The target was the MJ1316 RNA cyclic group end recognition domain-containing protein from unclassified Massilia, and the binder was a 92-residue minibinder.

Target sequence: MTPIHEVVNRIVWDVDFGNAEFVIGYYDRVFKRVVRVSFERIRIERGQHFGFDLIGSDGEARMVPYHRVREVIRNGQLVWSRPTPD
Starting binder sequence: HLTLREQIILFYRRFREKFIRRLMERYPELAEGMQQLYNVWEARFNRLVRETQADDETFEAALQEFLIEMFLAFEREFDISVDEVIKEVENE

Predicted complex (target, then binder):
Amino acid sequence: MTPIHEVVNRIVWDVDFGNAEFVIGYYDRVFKRVVRVSFERIRIERGQHFGFDLIGSDGEARMVPYHRVREVIRNGQLVWSRPTPD
Amino acid sequence: HLTLREQIILFYRRFREKFIRRLMERYPELAEGMQQLYNVWEARFNRLVRETQADDETFEAALQEFLIEMFLAFEREFDISVDEVIKEVENE
Repeated sequence: MTPIHEVVNRIVWDVDFGNAEFVIGYYDRVFKRVVRVSFERIRIERGQHFGFDLIGSDGEARMVPYHRVREVIRNGQLVWSRPTPD
Repeated sequence: HLTLREQIILFYRRFREKFIRRLMERYPELAEGMQQLYNVWEARFNRLVRETQADDETFEAALQEFLIEMFLAFEREFDISVDEVIKEVENE
């Protein structure tokens, strides 16, 4: 299984892969469920090794640690997921 | 005189050491259990470093993924969030 940080890097740096509509599902501990979020771009700050920022159309950043990501959906198709233990 | 591989190992070893120290400070009532789980992951880290035969880029990716799985393990075991601790360590 491809590591999540490699998928995120591909979204950022691979022009063909990244030129798509993405939805990231991540576990939100406040709502205690997976929240699915679309975004305009990903920002990885210098020194940020274990997470990334999702930048929305309003310019607001939402920091997502890699371990909280559950799924990555590209153009409506699941391209990465983390198994959920029951 | 450290090689790139040695620099990678040192960075991720220091990261996990800072992580556990801050996590136990944040949850002193859980510190003994956290130390026990950390000892398991420390042994696994040392084995991974010893046994992985890959170029430096692939090796670093493996160590990064290893720490991500460790973070998940701590969240599951103790039903906590480690997000703020990770941010604190990254900002040191």

Every structure and every outcome here, including each call on binding, was computed from predicted complexes; nothing was measured.

## Round 1: leucine 72 to alanine

The first replacement was leucine 72 to alanine, in the binder's helix 3. For the binder in complex with the target, this was predicted to be an affinity-neutral change, so the baseline stayed as it was. Leu72 had rested against the target's His67 and Arg82. Ala72 kept only a faint touch on His67, while the backbone of the binder's Ala61 gained a hydrogen bond to the target's His5. Most of the leucine's contact went at no predicted cost, which suggests it had been contributing little.

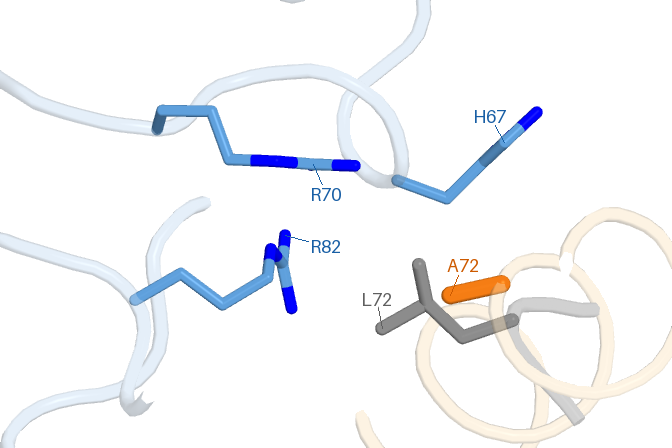
Leucine 72 to alanine, with the old side chain in gray, the new one in orange and the target's His67, Arg70 and Arg82 in blue. The close-ups each come from a single predicted structure, whose polar contacts are dashed; some don't hold up in repeat predictions, and the text doesn't count them.

## Round 2: glutamate 65 to lysine

Next came glutamate 65 to lysine, also in helix 3. Once lysine was in the sequence, affinity was predicted to be lower, and the baseline was kept. Glu65 had sat against the target's Pro3. The model did not settle on a reliable placement for Lys65, so its new contacts can't be read. The replacement turned a negative charge into a positive one, and with the target's Arg82 close by, repulsion is a plausible reason.

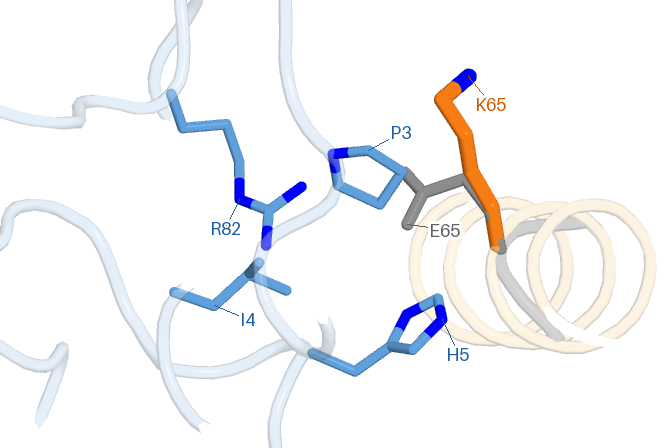
Glutamate 65 to lysine, shown with the target's Pro3, Ile4, His5 and Arg82.

## Round 3: glutamate 75 to isoleucine

Further along helix 3, glutamate 75 was replaced with isoleucine. Carrying isoleucine 75, the binder was predicted to form a weaker interaction with the target than the baseline did, so the change was dropped. Glu75 had made a hydrogen bond to the target's His67. Where Ile75 would sit was uncertain, but its side chain is purely hydrocarbon and cannot hydrogen-bond at all. Losing that polar partner for His67 probably hurt.

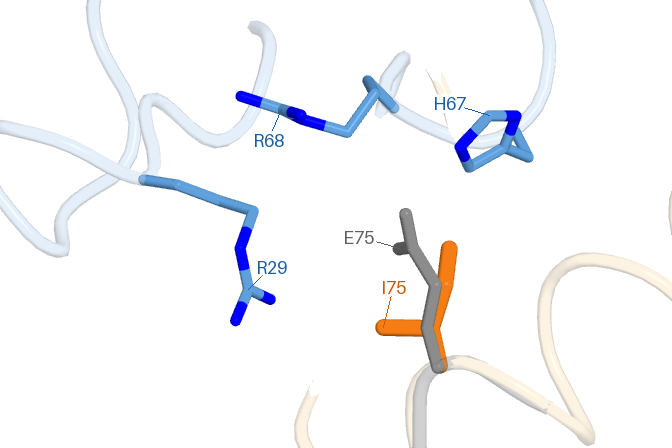
Glutamate 75 to isoleucine, with the variant laid onto the earlier design's pose, beside the target's Arg29, His67 and Arg68.

## Round 4: phenylalanine 15 to tyrosine

This round moved to helix 1, with phenylalanine 15 to tyrosine. So, the tyrosine variant versus the baseline: the two were predicted to bind the same, and the baseline did not change. Phe15 had lain against the target's Phe50, and Tyr15 did too. The two side chains share an aromatic ring and differ by one hydroxyl group. Keeping the ring seems to have been enough here, with the hydroxyl neither helping nor harming.

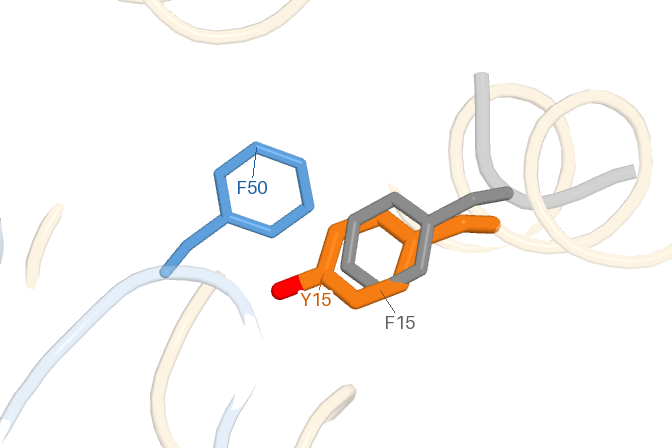
Phenylalanine 15 to tyrosine, next to the target's Phe50.

## Round 5: leucine 72 to methionine

Position 72 in helix 3 came up again, this time as leucine to methionine. When methionine was introduced, the predicted complex was no different in strength, and the baseline stood. Met72 held on to the target's Arg82 but gave up the leucine's contact with His67. Both are hydrophobic side chains of similar bulk. Since alanine had also come out level here, the position looked tolerant of size.

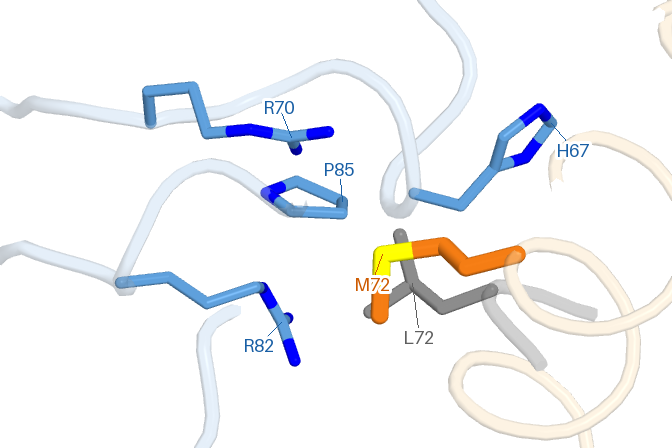
Leucine 72 to methionine, with the target's His67, Arg70, Arg82 and Pro85.

## Round 6: arginine 16 to leucine

Arginine 16 to leucine put a hydrophobic side chain in place of a positively charged one in helix 1. For the binder in complex with the target, it was predicted to be a strongly affinity-enhancing change, and leucine 16 was carried forward into the new baseline. Neither Arg16 nor Leu16 had a steady contact with the target. Elsewhere, the binder's Ala61 now rested on the target's Pro3 and Glu6, while Gln64 lost its hydrogen bond to the backbone of His49 and Leu72 lost Arg82. Those mixed shifts don't explain so large a predicted gain.

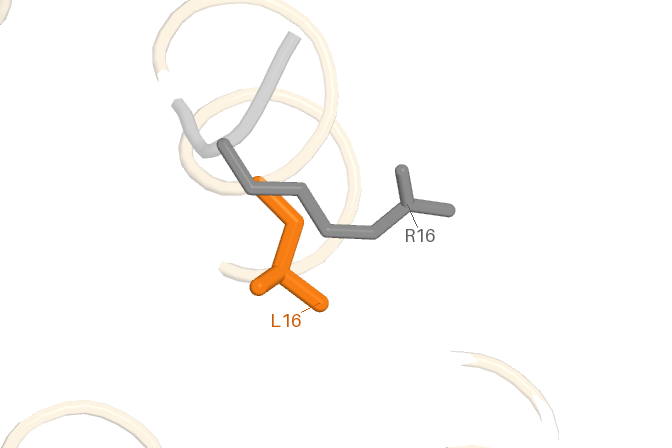
Arginine 16 to leucine, at a position with no target residue close enough to be drawn.

## Round 7: aspartate 83 to glutamate

In helix 4, aspartate 83 was replaced with glutamate. Once glutamate was there, affinity was predicted to be lower, so aspartate stayed in the baseline. Asp83 had touched the target's Pro65, hydrogen-bonded to His67 and formed a salt bridge with Arg68. Glu83 kept only the salt bridge. Other changes ran both ways: Gln64 regained its hydrogen bond to the backbone of His49, but Glu65 lost a salt bridge with Arg82. The charge was the same and the side chain one carbon longer, so the shorter acid probably suited this spot better.

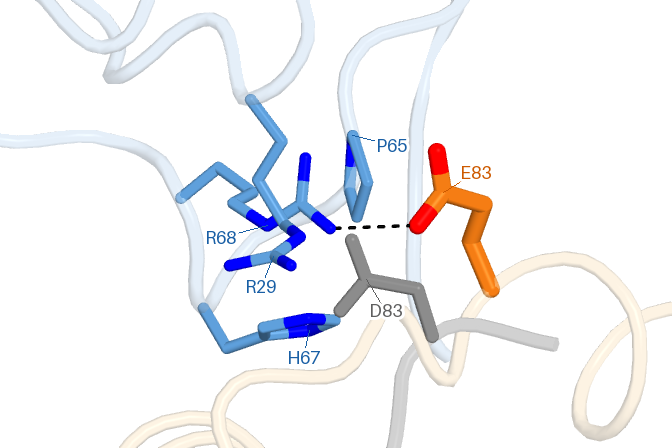
Aspartate 83 to glutamate, with the target's Arg29, Pro65, His67 and Arg68.

## Round 8: phenylalanine 71 to tyrosine

Phenylalanine 71 to tyrosine, in helix 3, was the same kind of replacement as the one at position 15. Carrying tyrosine 71, the binder was predicted to interact more weakly with the target than the baseline, and the change was not kept. Phe71 had sat against the target's Phe50, whereas Tyr71 sat against His67 instead. The binder's Tyr12 and Ile68 also lost their contacts with Phe50, though Ile86 gained one. The likely cost was a looser hydrophobic grip on Phe50.

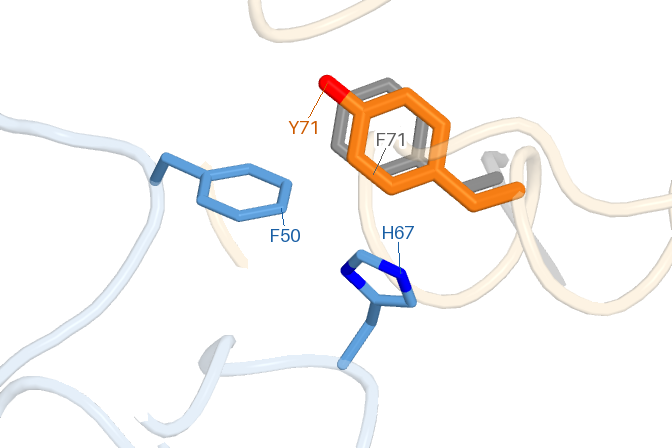
Phenylalanine 71 to tyrosine, with the target's Phe50 and His67.

## Round 9: methionine 34 to leucine and glutamate 57 to glutamine

Two replacements came together: methionine 34 to leucine in helix 2, and glutamate 57 to glutamine in helix 3. So, the double variant versus the baseline: it was predicted to bind far more weakly, and neither change was carried forward. None of the four side chains, old or new, had a steady contact with the target. Ala61 did lose Pro3, and Ile68 lost Phe50. Those losses fit the direction of the result but don't show what caused them, and the two changes can't be told apart.

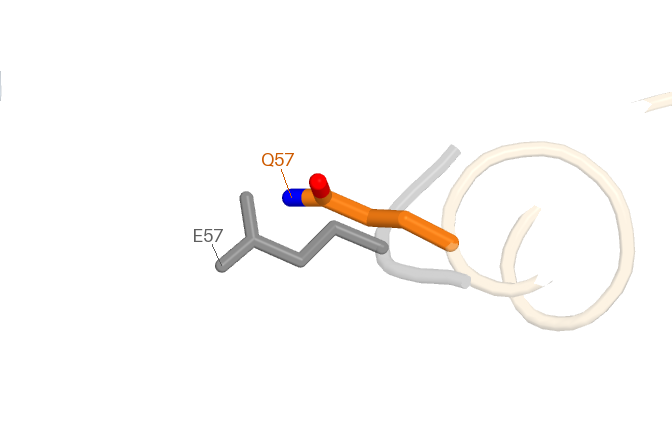
Glutamate 57 to glutamine, at a position with no target residue close enough to be drawn.

## Round 10: alanine 61 to phenylalanine and aspartate 79 to glycine

Another pair followed: alanine 61 to phenylalanine in helix 3, and aspartate 79 to glycine in a loop. When both were introduced, the complex was predicted to be far tighter, and both went into the new baseline. Ala61 had touched the target's Pro3 and Glu6; Phe61 covered Pro3, His5, Glu6 and Asn9. Position 79 had no steady target contact in either version. The binder's Glu84 also gained a salt bridge with Arg29. The larger aromatic surface at 61 is a likely contributor, but the pair was never split, so glycine 79 may have played a part.

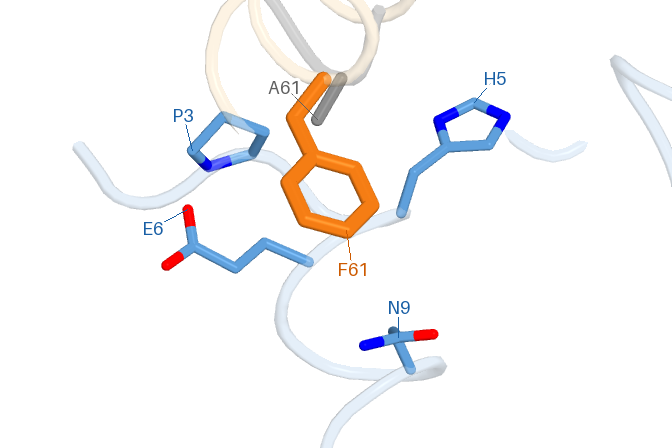
Alanine 61 to phenylalanine, surrounded by the target's Pro3, His5, Glu6 and Asn9.

## Round 11: tyrosine 12 to isoleucine

Back in helix 1, tyrosine 12 was replaced with isoleucine. For the binder in complex with the target, this was predicted to be a strongly affinity-reducing change, and the baseline held. Tyr12 had rested on the target's Phe50, and no dependable position emerged for Ile12. Isoleucine is hydrophobic but has no aromatic ring, and that missing ring is the probable reason.

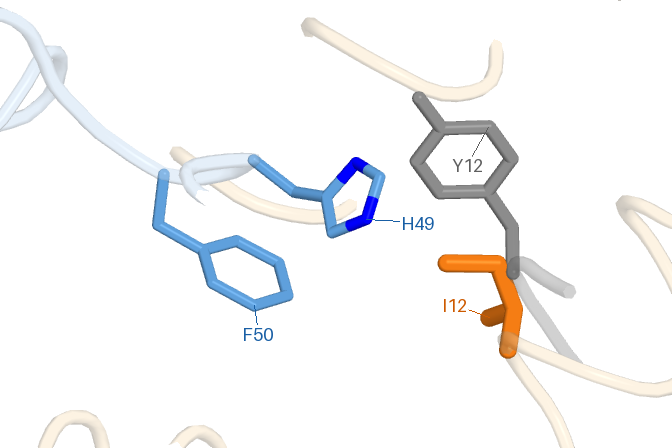
Tyrosine 12 to isoleucine, near the target's His49 and Phe50.

## Round 12: tyrosine 12 to leucine

The same tyrosine was then replaced with leucine. Once leucine 12 was in the sequence, affinity was predicted to be much lower, so tyrosine remained. Its contact with the target's Phe50 could not be confirmed for Leu12, whose placement was again unclear. Leucine differs from isoleucine in shape, yet the two fared alike, which fits a need for an aromatic side chain rather than any greasy one.

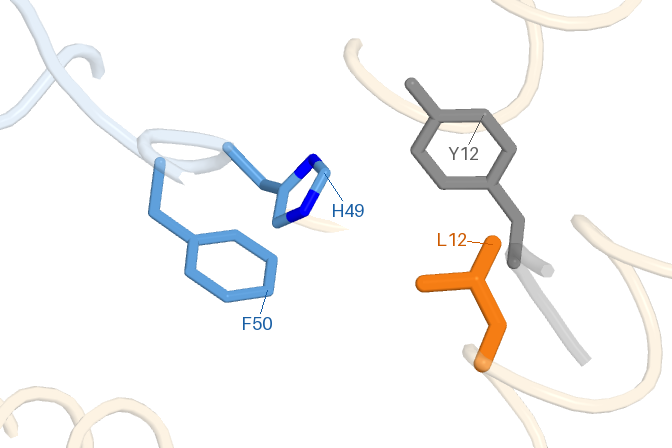
Tyrosine 12 to leucine, near the target's His49 and Phe50.

## Round 13: phenylalanine 11 to valine and phenylalanine 61 to tryptophan

This pair combined phenylalanine 11 to valine in helix 1 with phenylalanine 61 to tryptophan in helix 3. Carrying both, the binder was predicted to form a far weaker interaction with the target than the baseline, and neither was kept. Phe11 had sat on the target's His49, and Phe61 on Pro3, His5, Glu6 and Asn9. Neither new side chain could be placed with confidence. Valine gave up an aromatic ring and tryptophan brought a bulkier one; either could be to blame.

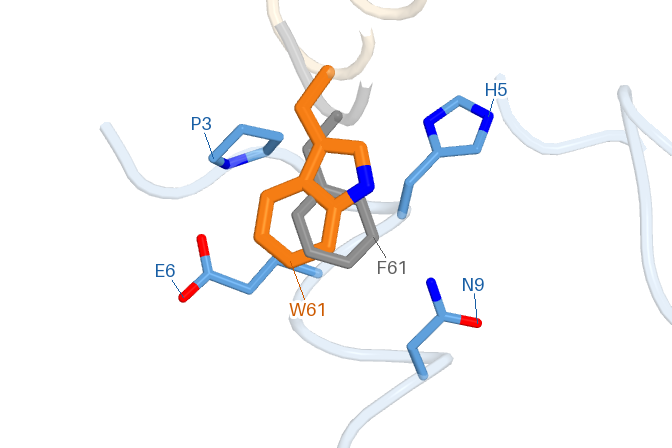
Phenylalanine 61 to tryptophan, with the target's Pro3, His5, Glu6 and Asn9.

## Round 14: glutamate 65 to alanine and glutamate 84 to methionine

Here two acids were replaced: glutamate 65 to alanine in helix 3, and glutamate 84 to methionine in helix 4. So, the double variant versus the baseline: it was predicted to bind far more weakly, and both glutamates stayed. In the baseline, Glu65 touched the target's Pro3, hydrogen-bonded to the backbone of Ile4 and formed a salt bridge with Arg82; Ala65 kept only Pro3. Glu84 had a salt bridge with Arg29, and Met84 had no steady contact. Phe61 also lost Pro3 and Asn9. Two lost charge pairs probably mattered, in shares that can't be divided.

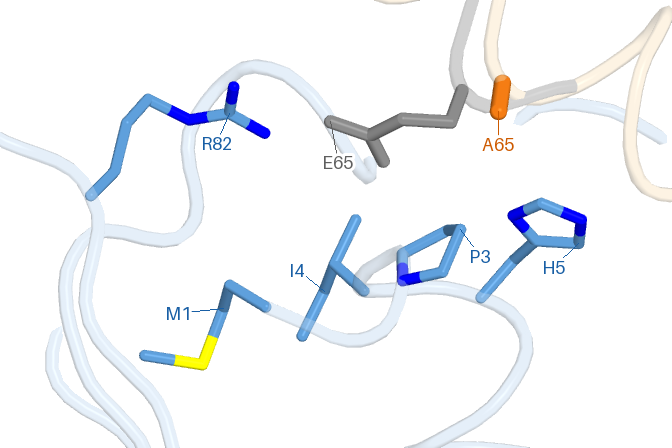
Glutamate 65 to alanine, with the target's Met1, Pro3, Ile4, His5 and Arg82.

## Round 15: phenylalanine 71 to tryptophan

Phenylalanine 71 in helix 3 was tried again, now as tryptophan. When it was introduced, the complex was predicted to be weaker, and phenylalanine stayed. Trp71 kept the contact with the target's Phe50 and added His67, so its own contacts don't explain the drop. Around it, however, Gln64 and Ile68 both lost Phe50. Ile68 had lost that contact with tyrosine 71 too, so a side chain larger than phenylalanine may disturb its neighbors.

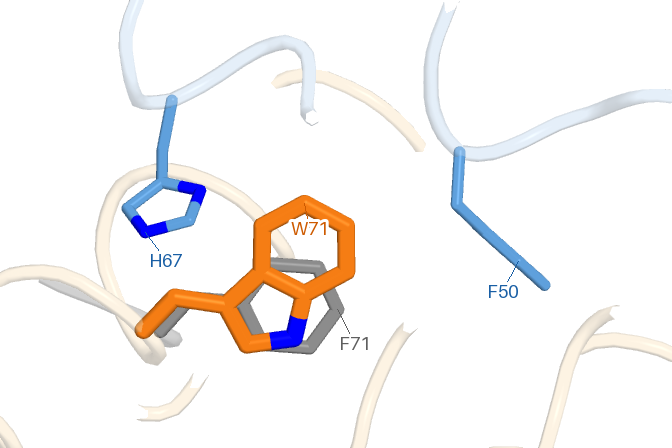
Phenylalanine 71 to tryptophan, with the target's Phe50 and His67.

## Round 16: tyrosine 12 to valine and glutamate 65 to alanine

Tyrosine 12 to valine in helix 1 was paired with glutamate 65 to alanine in helix 3. For the binder in complex with the target, the double variant was predicted to be a strongly affinity-reducing change, and the baseline was untouched. It put at risk Tyr12's contact with the target's Phe50 and Glu65's links to Pro3, Ile4 and Arg82. Neither new side chain was placed reliably. Losing a ring and a charge together fits the result, without showing which weighed more.

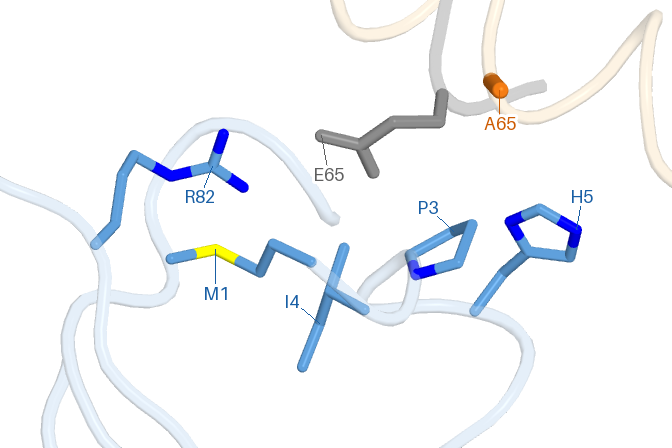
Glutamate 65 to alanine, with the target's Met1, Pro3, Ile4, His5 and Arg82.

## Round 17: isoleucine 68 to valine and glutamate 75 to asparagine

Both replacements in this round were in helix 3: isoleucine 68 to valine and glutamate 75 to asparagine. Once both were in the sequence, affinity was predicted to be much lower, and neither was adopted. Ile68 had rested on the target's His5, Phe50 and His67, while Glu75 had a hydrogen bond to His67 and a salt bridge with Arg68. The new side chains had no trustworthy placement. Asparagine is uncharged and cannot replace that salt bridge, though valine's smaller size may also have counted.

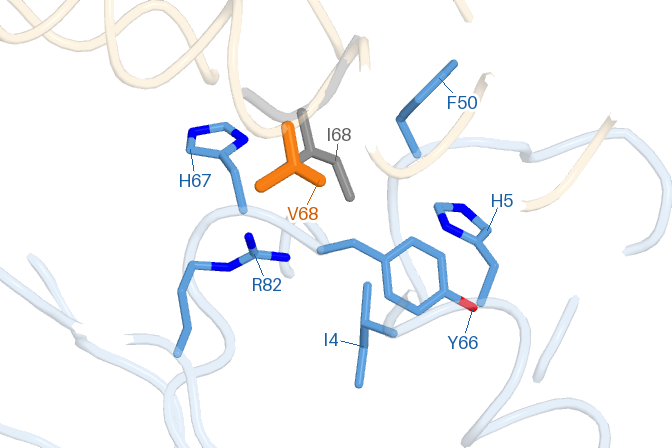
Isoleucine 68 to valine, with the variant laid onto the earlier design's pose, beside the target's Ile4, His5, Phe50, Tyr66, His67 and Arg82.

## The design that came through

The best design overall was the baseline set in round 10, carrying leucine 16, phenylalanine 61 and glycine 79. It was predicted to bind far more tightly than the starting design.

Final binder sequence: HLTLREQIILFYRRFLEKFIRRLMERYPELAEGMQQLYNVWEARFNRLVRETQADDETFEFALQEFLIEMFLAFEREFGISVDEVIKEVENE

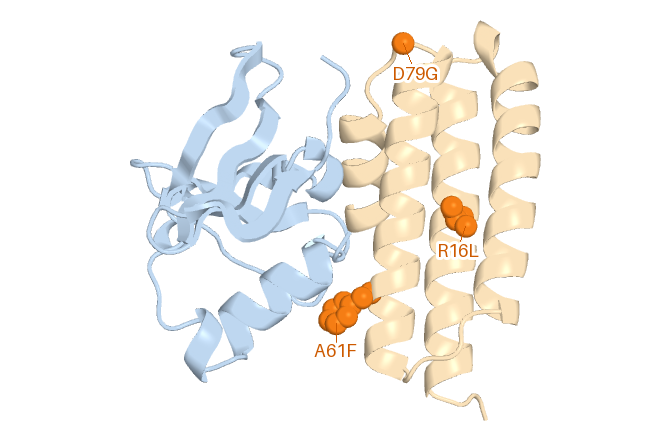
The whole final complex, with the target in pale blue, the binder in pale orange and the side chains that differ from the start as orange spheres.

## What this target wants from a binder

The predictions favor an aromatic and hydrophobic cluster around the target's Phe50. Position 12 should stay tyrosine: isoleucine and leucine each did badly alone. Position 15 accepted either phenylalanine or tyrosine, while 71 favored phenylalanine over both tyrosine and tryptophan. Isoleucine at 68 belongs to the same cluster, though valine was tried there only alongside another change.

Around Pro3, His5, Glu6 and Asn9, phenylalanine at 61 looks favorable, with the caveat that it arrived together with glycine 79. Tryptophan at 61 and valine at 11 failed as a pair, so neither can be judged alone.

The target's arginines and His67 favor acids. Glutamate suits 65, where lysine was worse and alanine appeared only in losing pairs. Glutamate also suits 75, where isoleucine was worse, and aspartate suits 83, where even glutamate fell short. Glutamate at 84 is worth keeping, on less certain evidence.

Position 72 was forgiving, at least in the starting design. Leucine at 16 helped greatly without touching the target, so positions away from the interface deserve testing too. What the predictions advise against is reversing or removing the acids that face the arginines, swapping Tyr12 for an aliphatic side chain, and enlarging Phe71.